The target is a putative carbohydrate-binding module from a Streptomyces protein, of a type associated with glycosyl hydrolase family 98. The site combines a greasy stretch of methionine and leucines with exposed tryptophans, acidic side chains and an accessible loop backbone.

Target sequence: MSDLGYDVTGDGTRPEIQLGESSWVWQRYGMSIDGKQYARGVTVHGDSSVTIALNRQCTAYDALAGVDDMTLGLGKVSFSVYADGVRLWHSGTVRGNDPAVPVHVNLTGRRTVRLVVQPHGGLLDRAALADWAESRFTCR

The binder is a 120-residue nanobody, which starts as: ELQLVESGGGLVQAGGSLTVSCAASGRGFSEQILGWSRQAPGKERELVAGINPGGEIFYADTVKGRFTISRDNAKNTLYLQMNSLKPEDTAMYYCAAKLVGPDPNGRFYWGQGTQVTVSG

Predicted starting complex, target first:
């Protein structure tokens, strides 16, 4: 996911982030959740939605979801994965200093996926940094 | 095991500038995630800014463009330079640190805070 193009910069042969339908996304080559380091992924805010066009070319999405350590242990959010409007996965409540939560969803036949982070409370949780670490699409 | 002491708070007029510091003692300052939070009376603690060992920096939207976080690894000190201060910036400012590594045993450590009061 950290290597994905945007719909205005990609070549249309791979999954692409849809800029007009997505919140801020920070594609990174390193992040830390609960003191553990991960080699790559994306960081988003605690109130975010990222839409990715799959064009039915992918079979799975895998990630480790958690609150980034640069949130100083303060955030409280939940993570969800939707495909074509259907929620396929939900984390429950995830706090700063919680271990990352494994994500695995079947995307066979899906046209779009939406990665959603929802804050539990006020402005702190909306401003939290949330990670989809080791974020990977398995595609043909 | 990590100890953090903030200093440099005080009373300042709106539009003024102030730098707060956080002196760290203990192991591995250069390998830590560091940051600032603040809390005004009757409000929840607010994330202000963070910096990781790789030098990546995060600012809350409420302070972006006005505040600068920096670290001096030789002095084991974290700084927050605050410019264009507003009455809304009045709060107790806390620094935090966490060791980042292959074995995540650490919690965030917090200092006792330094008071910043912006009048006007």

Residues are numbered sequentially along each chain, without an antibody scheme. Every structure and outcome here comes from computation rather than measurement. Each round modifies the best design so far, called the baseline.

Problem: The first round makes F58Y/N105S. The binder's F58, in CDR2, rests against target L129, while N105 in CDR3 has no lasting contact. Where does this variant land relative to the start?

Solution: Above it in predicted binding, so it becomes the baseline. Y58 keeps target L129, adds W24 and W26, and hydrogen-bonds to H45, while S105 stays unengaged. A ring tipped with a hydroxyl plausibly suits this aromatic, partly polar patch, though neither substitution is tested alone.

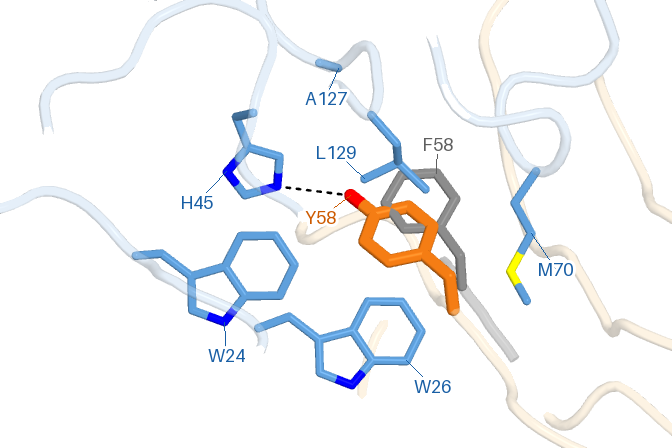
F58Y, with the old side chain gray, the new one orange, and target residues including W24, W26, H45 and L129 blue. Each close-up shows one of several predicted models, with close polar atoms joined by dashes; the text follows the consensus of the predictions, so the two can differ.

Problem: K98, in the binder's CDR3, forms salt bridges with target D34 and D69 and a hydrogen bond with N97. Does K98N make a better binder?

Solution: No, the prediction is far poorer, and no reliable binding pose emerges. Asparagine probably lacks both the reach and the charge to link the two aspartates.

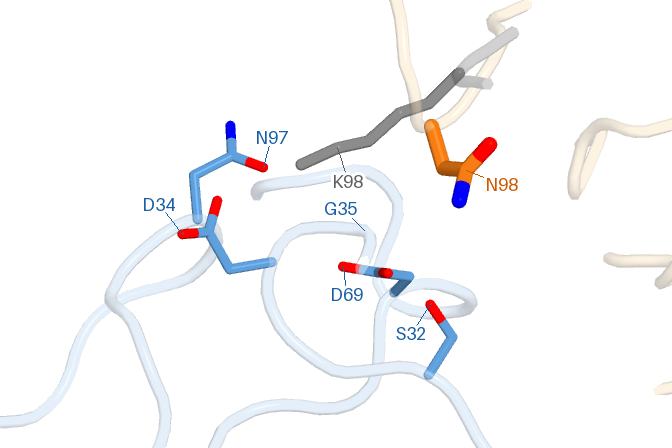
K98N overlaid on the earlier pose, near target D34, D69 and N97.

Problem: The binder's N52, in CDR2, lies against target M70. Does N52F make it a weaker binder?

Solution: Yes, much weaker in the model. F52 keeps target M70 and also reaches M31 and S32. Extra contact need not mean a better fit, and the ring may crowd a spot suited to a small polar group.

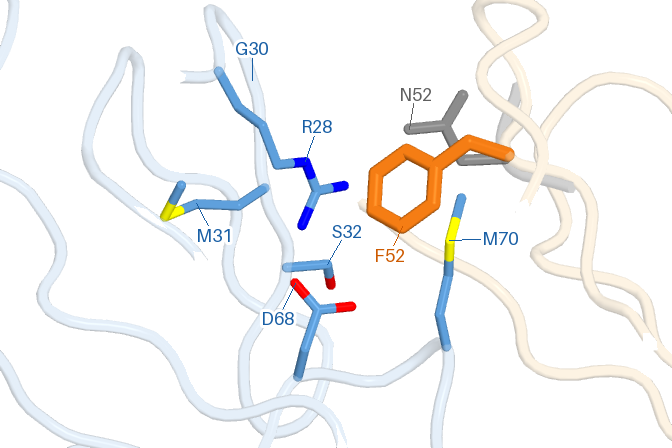
N52F beside target M31, S32 and M70.

Problem: L34, in the binder's CDR1, only grazes target L72. Does L34E weaken the interaction?

Solution: No, the computed interaction is essentially unaffected, and the baseline stays. E34 remains at the margin, which may explain why a charge is tolerated, although binder N52 loses contact with target M70.

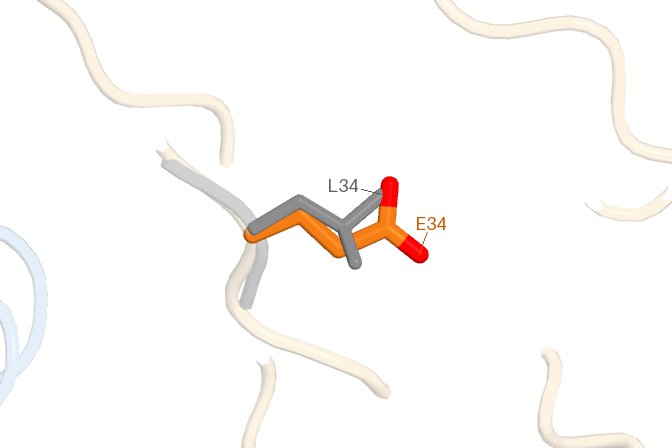
L34E, with no target residue close enough to draw.

Problem: Next door in CDR1, I33 nestles against target D69 and M70. Does I33Y loosen the binder's hold?

Solution: Yes, the predicted hold drops sharply. Y33 keeps both partners and adds target S32, but binder V100 loses target G35. The larger side chain may be nudging CDR3 out of place.

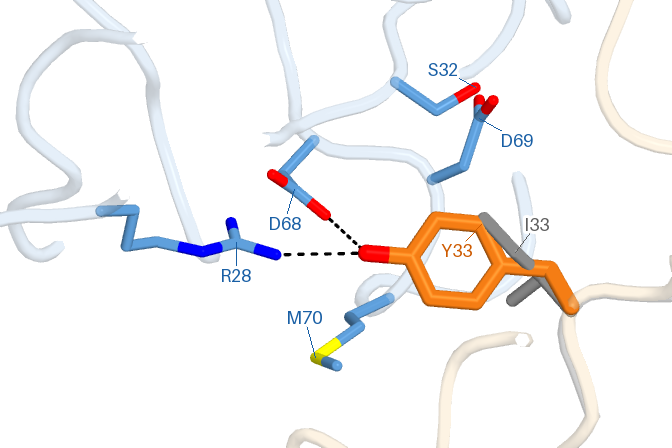
I33Y with target S32, D69 and M70.

Problem: Y58F/K98L changes two binder residues. Y58 meets target W24, W26, H45 and L129, while K98 engages D34, D69 and N97. Does this variant bind more tightly than the baseline?

Solution: No, modelled binding is far weaker, with no dependable pose. Losing the hydroxyl and losing the positive charge could both matter, and this round cannot separate them.

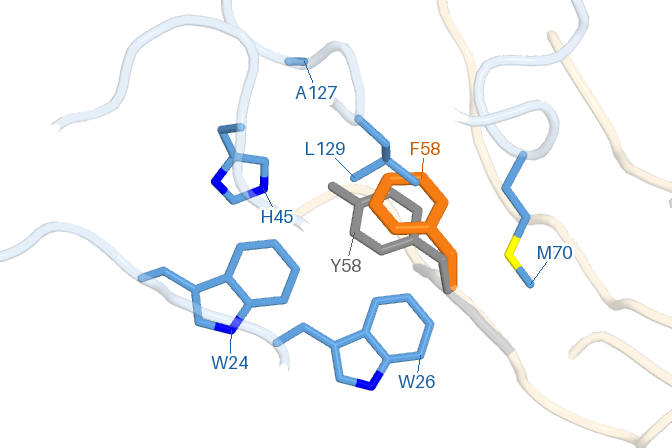
Y58F overlaid on the earlier pose, near target W24, W26, H45 and L129.

Problem: G106, in the binder's CDR3, just brushes target N97. Where does G106S land relative to the baseline?

Solution: Above it in predicted binding, and the substitution is carried forward. The S106 backbone hydrogen-bonds to target N97, while binder K98 gives up its salt bridge to target D69. Serine is less flexible than glycine and may steady the loop.

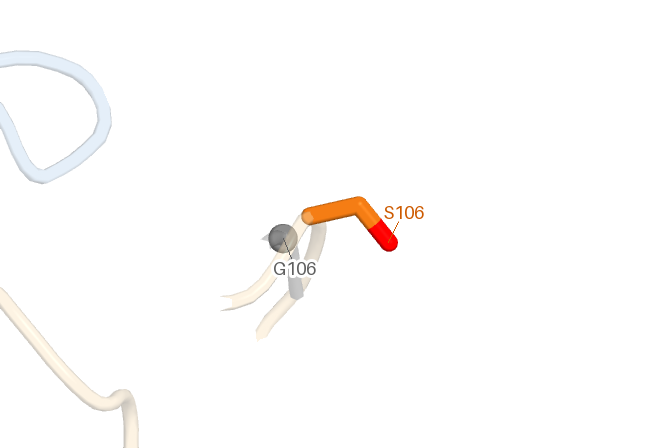
G106S, with no target residue within drawing range.

Problem: Nearby in CDR3, P104 sits against target G35. Is the P104A version a better binder?

Solution: No, the two are computed to be on par, so proline stays. A104 makes the same contact, suggesting that the ring is dispensable here.

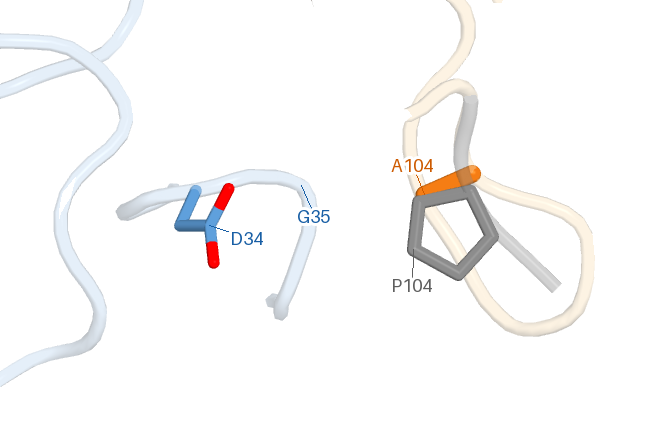
P104A next to target D34 and G35.

Problem: In the baseline, binder Y58 still meets target W24, W26, H45 and L129, and K98 lies against D34 and D69 while hydrogen-bonding to N97. Does Y58F/K98T make a weaker binder?

Solution: Yes, far weaker by prediction, and the pose changes. F58 now meets target G73, L74 and N97, and T98 meets L72. The original pair probably helps set the nanobody's orientation.

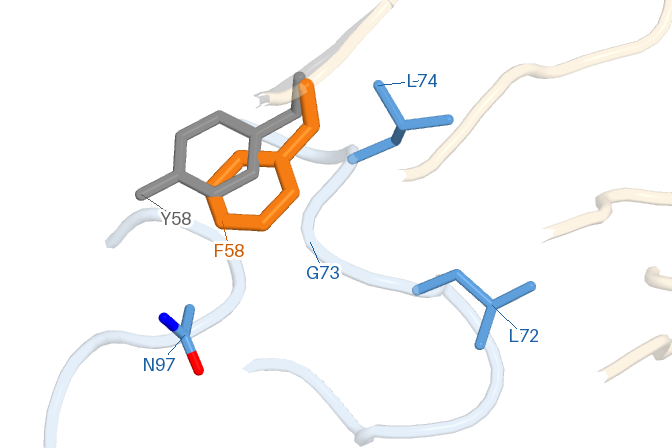
Y58F near target G73, L74 and N97, with the old binder overlaid on the variant's pose.

Problem: K98A/R107K alters two CDR3 residues, the lysine touching target D34, D69 and N97, and an arginine that only skims N97. Does it weaken the interaction?

Solution: Yes, the modelled interaction weakens greatly, leaving no trustworthy pose. R107K conserves charge, so K98A is the likelier cause, in line with K98N, though it is not isolated here.

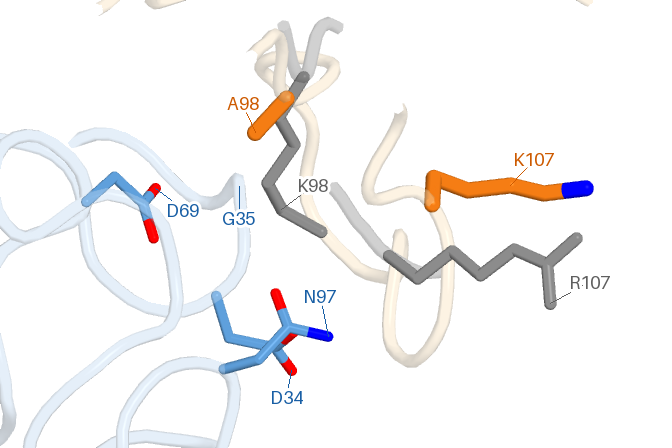
K98A/R107K overlaid on the earlier pose, with target D34, G35, D69 and N97.

Problem: V100, in the binder's CDR3, leans on target G35. Does V100G reduce the hold?

Solution: Yes, the expected hold is much reduced. G100 makes no persistent contact, and binder P104 also loses target G35. Valine likely supplies both packing and a restraint on the loop's shape.

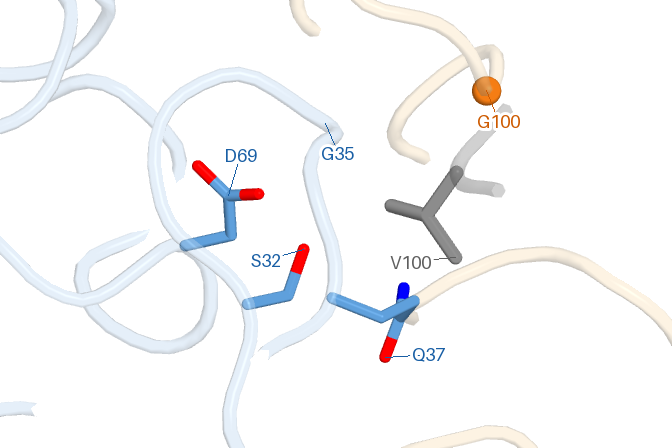
V100G with target S32, G35, Q37 and D69.

Problem: L34K/V100G replaces the same valine, which covers target G35, along with the CDR1 leucine at the fringe of target L72. Does this variant bind more tightly than the baseline?

Solution: No, predicted binding is weaker. K34 stays peripheral and G100 is disengaged, while target G35 loses its backbone hydrogen bond to binder G101 and its contact with P104. The contacts do not explain why the drop is smaller than with V100G alone.

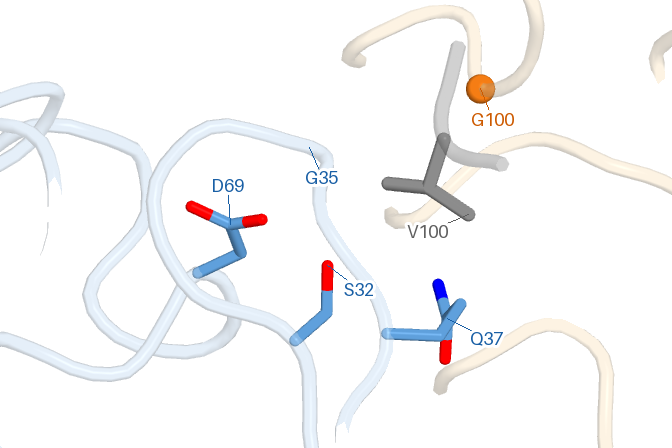
V100G in the double variant, near target S32, G35 and Q37.

Problem: Binder I33 contacts target D69 and M70, and G50 in CDR2 scarcely reaches M70. Where does I33E/G50F land relative to the baseline?

Solution: Far below it in the prediction, without a credible pose. Glutamate may be repelled by target D69, and phenylalanine may not fit where glycine sits. Either or both could be responsible.

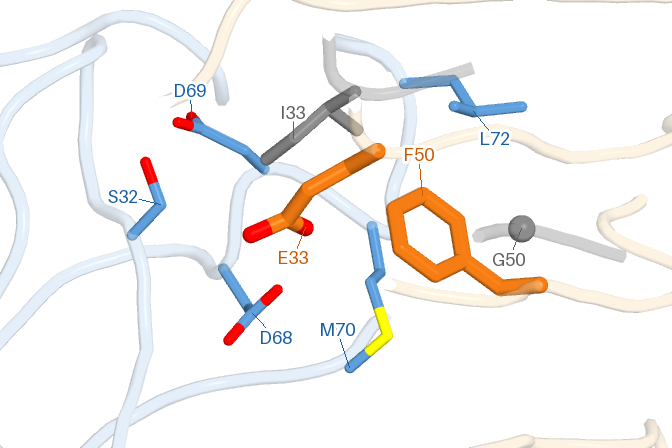
I33E/G50F with target D69, M70 and L72.

Problem: L99, in the binder's CDR3, makes only glancing contact with target G35. Does L99P give a better binder?

Solution: No, it is predicted to be poorer. P99 is just as marginal, but the binder's framework W110 loses target L74. Proline restricts the backbone, and that effect may travel along the loop.

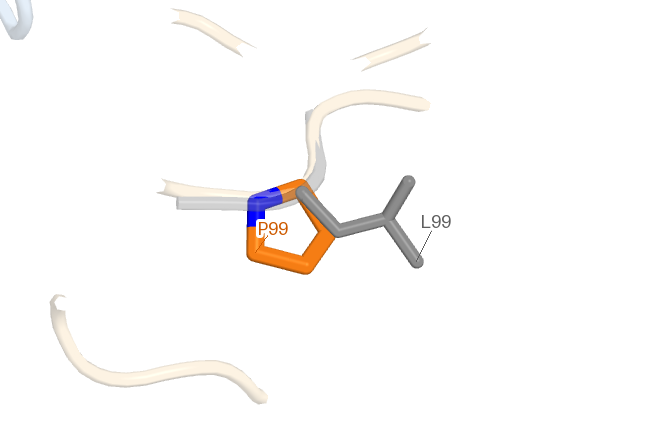
L99P, with no target residue near enough to show.

Problem: The binder has its own G35, in CDR1, which lightly touches target L72. Does G35I make it a weaker binder?

Solution: Yes, far weaker in the model, which finds no convincing pose. A branched side chain may take up room needed by target L72 or disturb the nanobody's own packing.

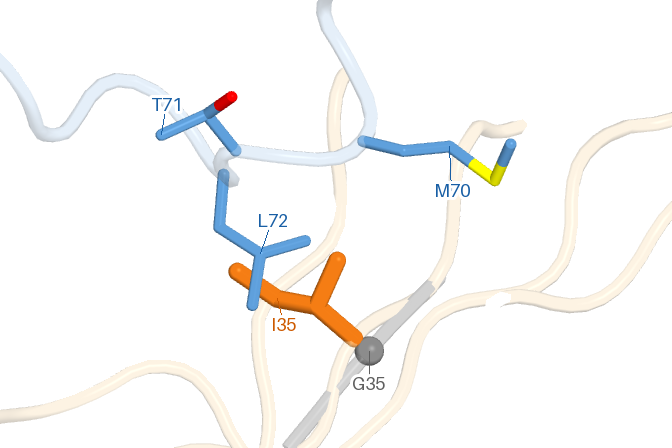
Binder G35I overlaid on the earlier pose, beside target M70, T71 and L72.

Problem: I33V trims one carbon from the CDR1 side chain that meets target D69 and M70. Does it weaken the interaction?

Solution: No, the predicted interaction tightens, and this becomes the baseline. V33 keeps both partners, binder E56 gains a hydrogen bond to the backbone of target Y29, and binder V100 reaches target S32. The smaller residue may let the neighboring loops settle closer.

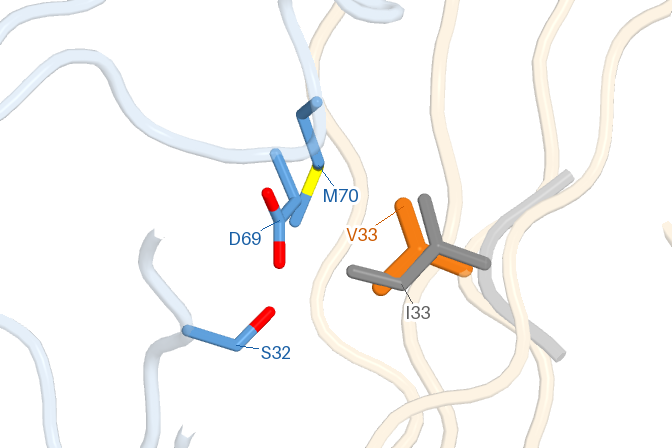
I33V with target S32, D69 and M70.

Problem: G101, in the binder's CDR3, shares a backbone-to-backbone hydrogen bond with target G35. Does G101R loosen the hold?

Solution: Yes, the computed hold is reduced. R101 loses that bond and only grazes target Q37, and binder E56 loses its bond to target Y29. Glycine probably allows a close approach that arginine cannot match.

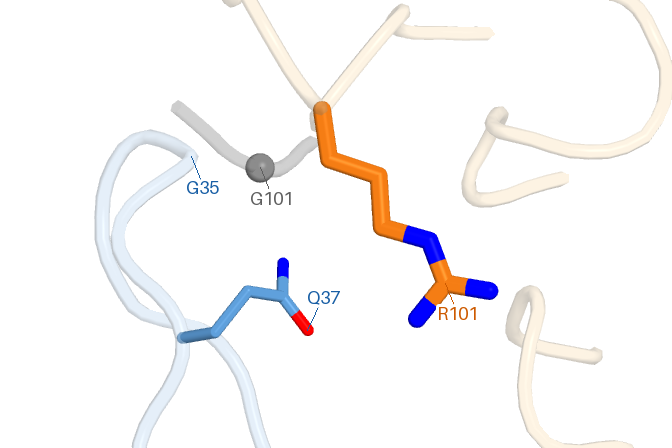
G101R near target G35 and Q37.

The best design overall carries I33V/F58Y/N105S/G106S and is predicted to bind far better than the start.

Its sequence is: ELQLVESGGGLVQAGGSLTVSCAASGRGFSEQVLGWSRQAPGKERELVAGINPGGEIYYADTVKGRFTISRDNAKNTLYLQMNSLKPEDTAMYYCAAKLVGPDPSSRFYWGQGTQVTVSG

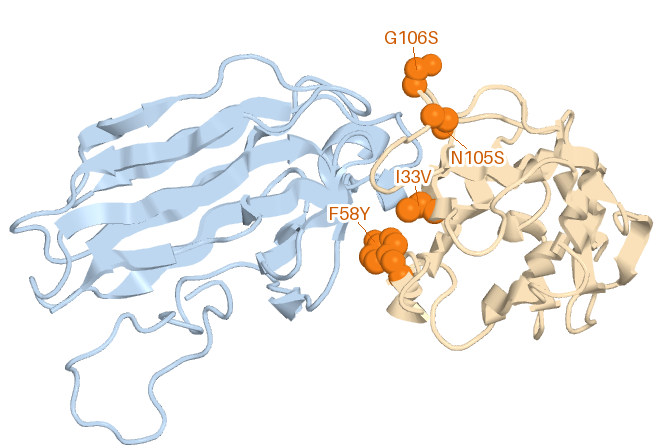
The final complex, with the target pale blue, the binder pale orange, and side chains that differ from the start as orange spheres.

So what does this target want? The predictions favor a long, positive side chain at binder position 98. In the final model, K98 forms a salt bridge with target D34, lies against D69 and hydrogen-bonds to N97. Further along CDR3, they favor valine at 100 and glycine at 101, which fit closely against target G35. Serine is preferred to glycine at 106, although its hydrogen bond is not evident in the final model.

Around target M70, compact binder residues fare best, with valine at 33 and asparagine at 52. The favored design also places tyrosine at 58 against target W24, W26 and L129, though the earlier bond to H45 no longer features, and pairs binder E56 with target R28. The greasy stretch around target L72 and L74 is covered by binder R45, L47, A96, F108 and W110. Like E56, these are never varied, so their importance is inferred from the structure alone.

The predictions argue against bulky residues at binder positions 33, 35, 52 and 101, proline at 99, glycine at 100, and giving up the lysine at 98. At this site, they reward a snug fit more than a bigger side chain.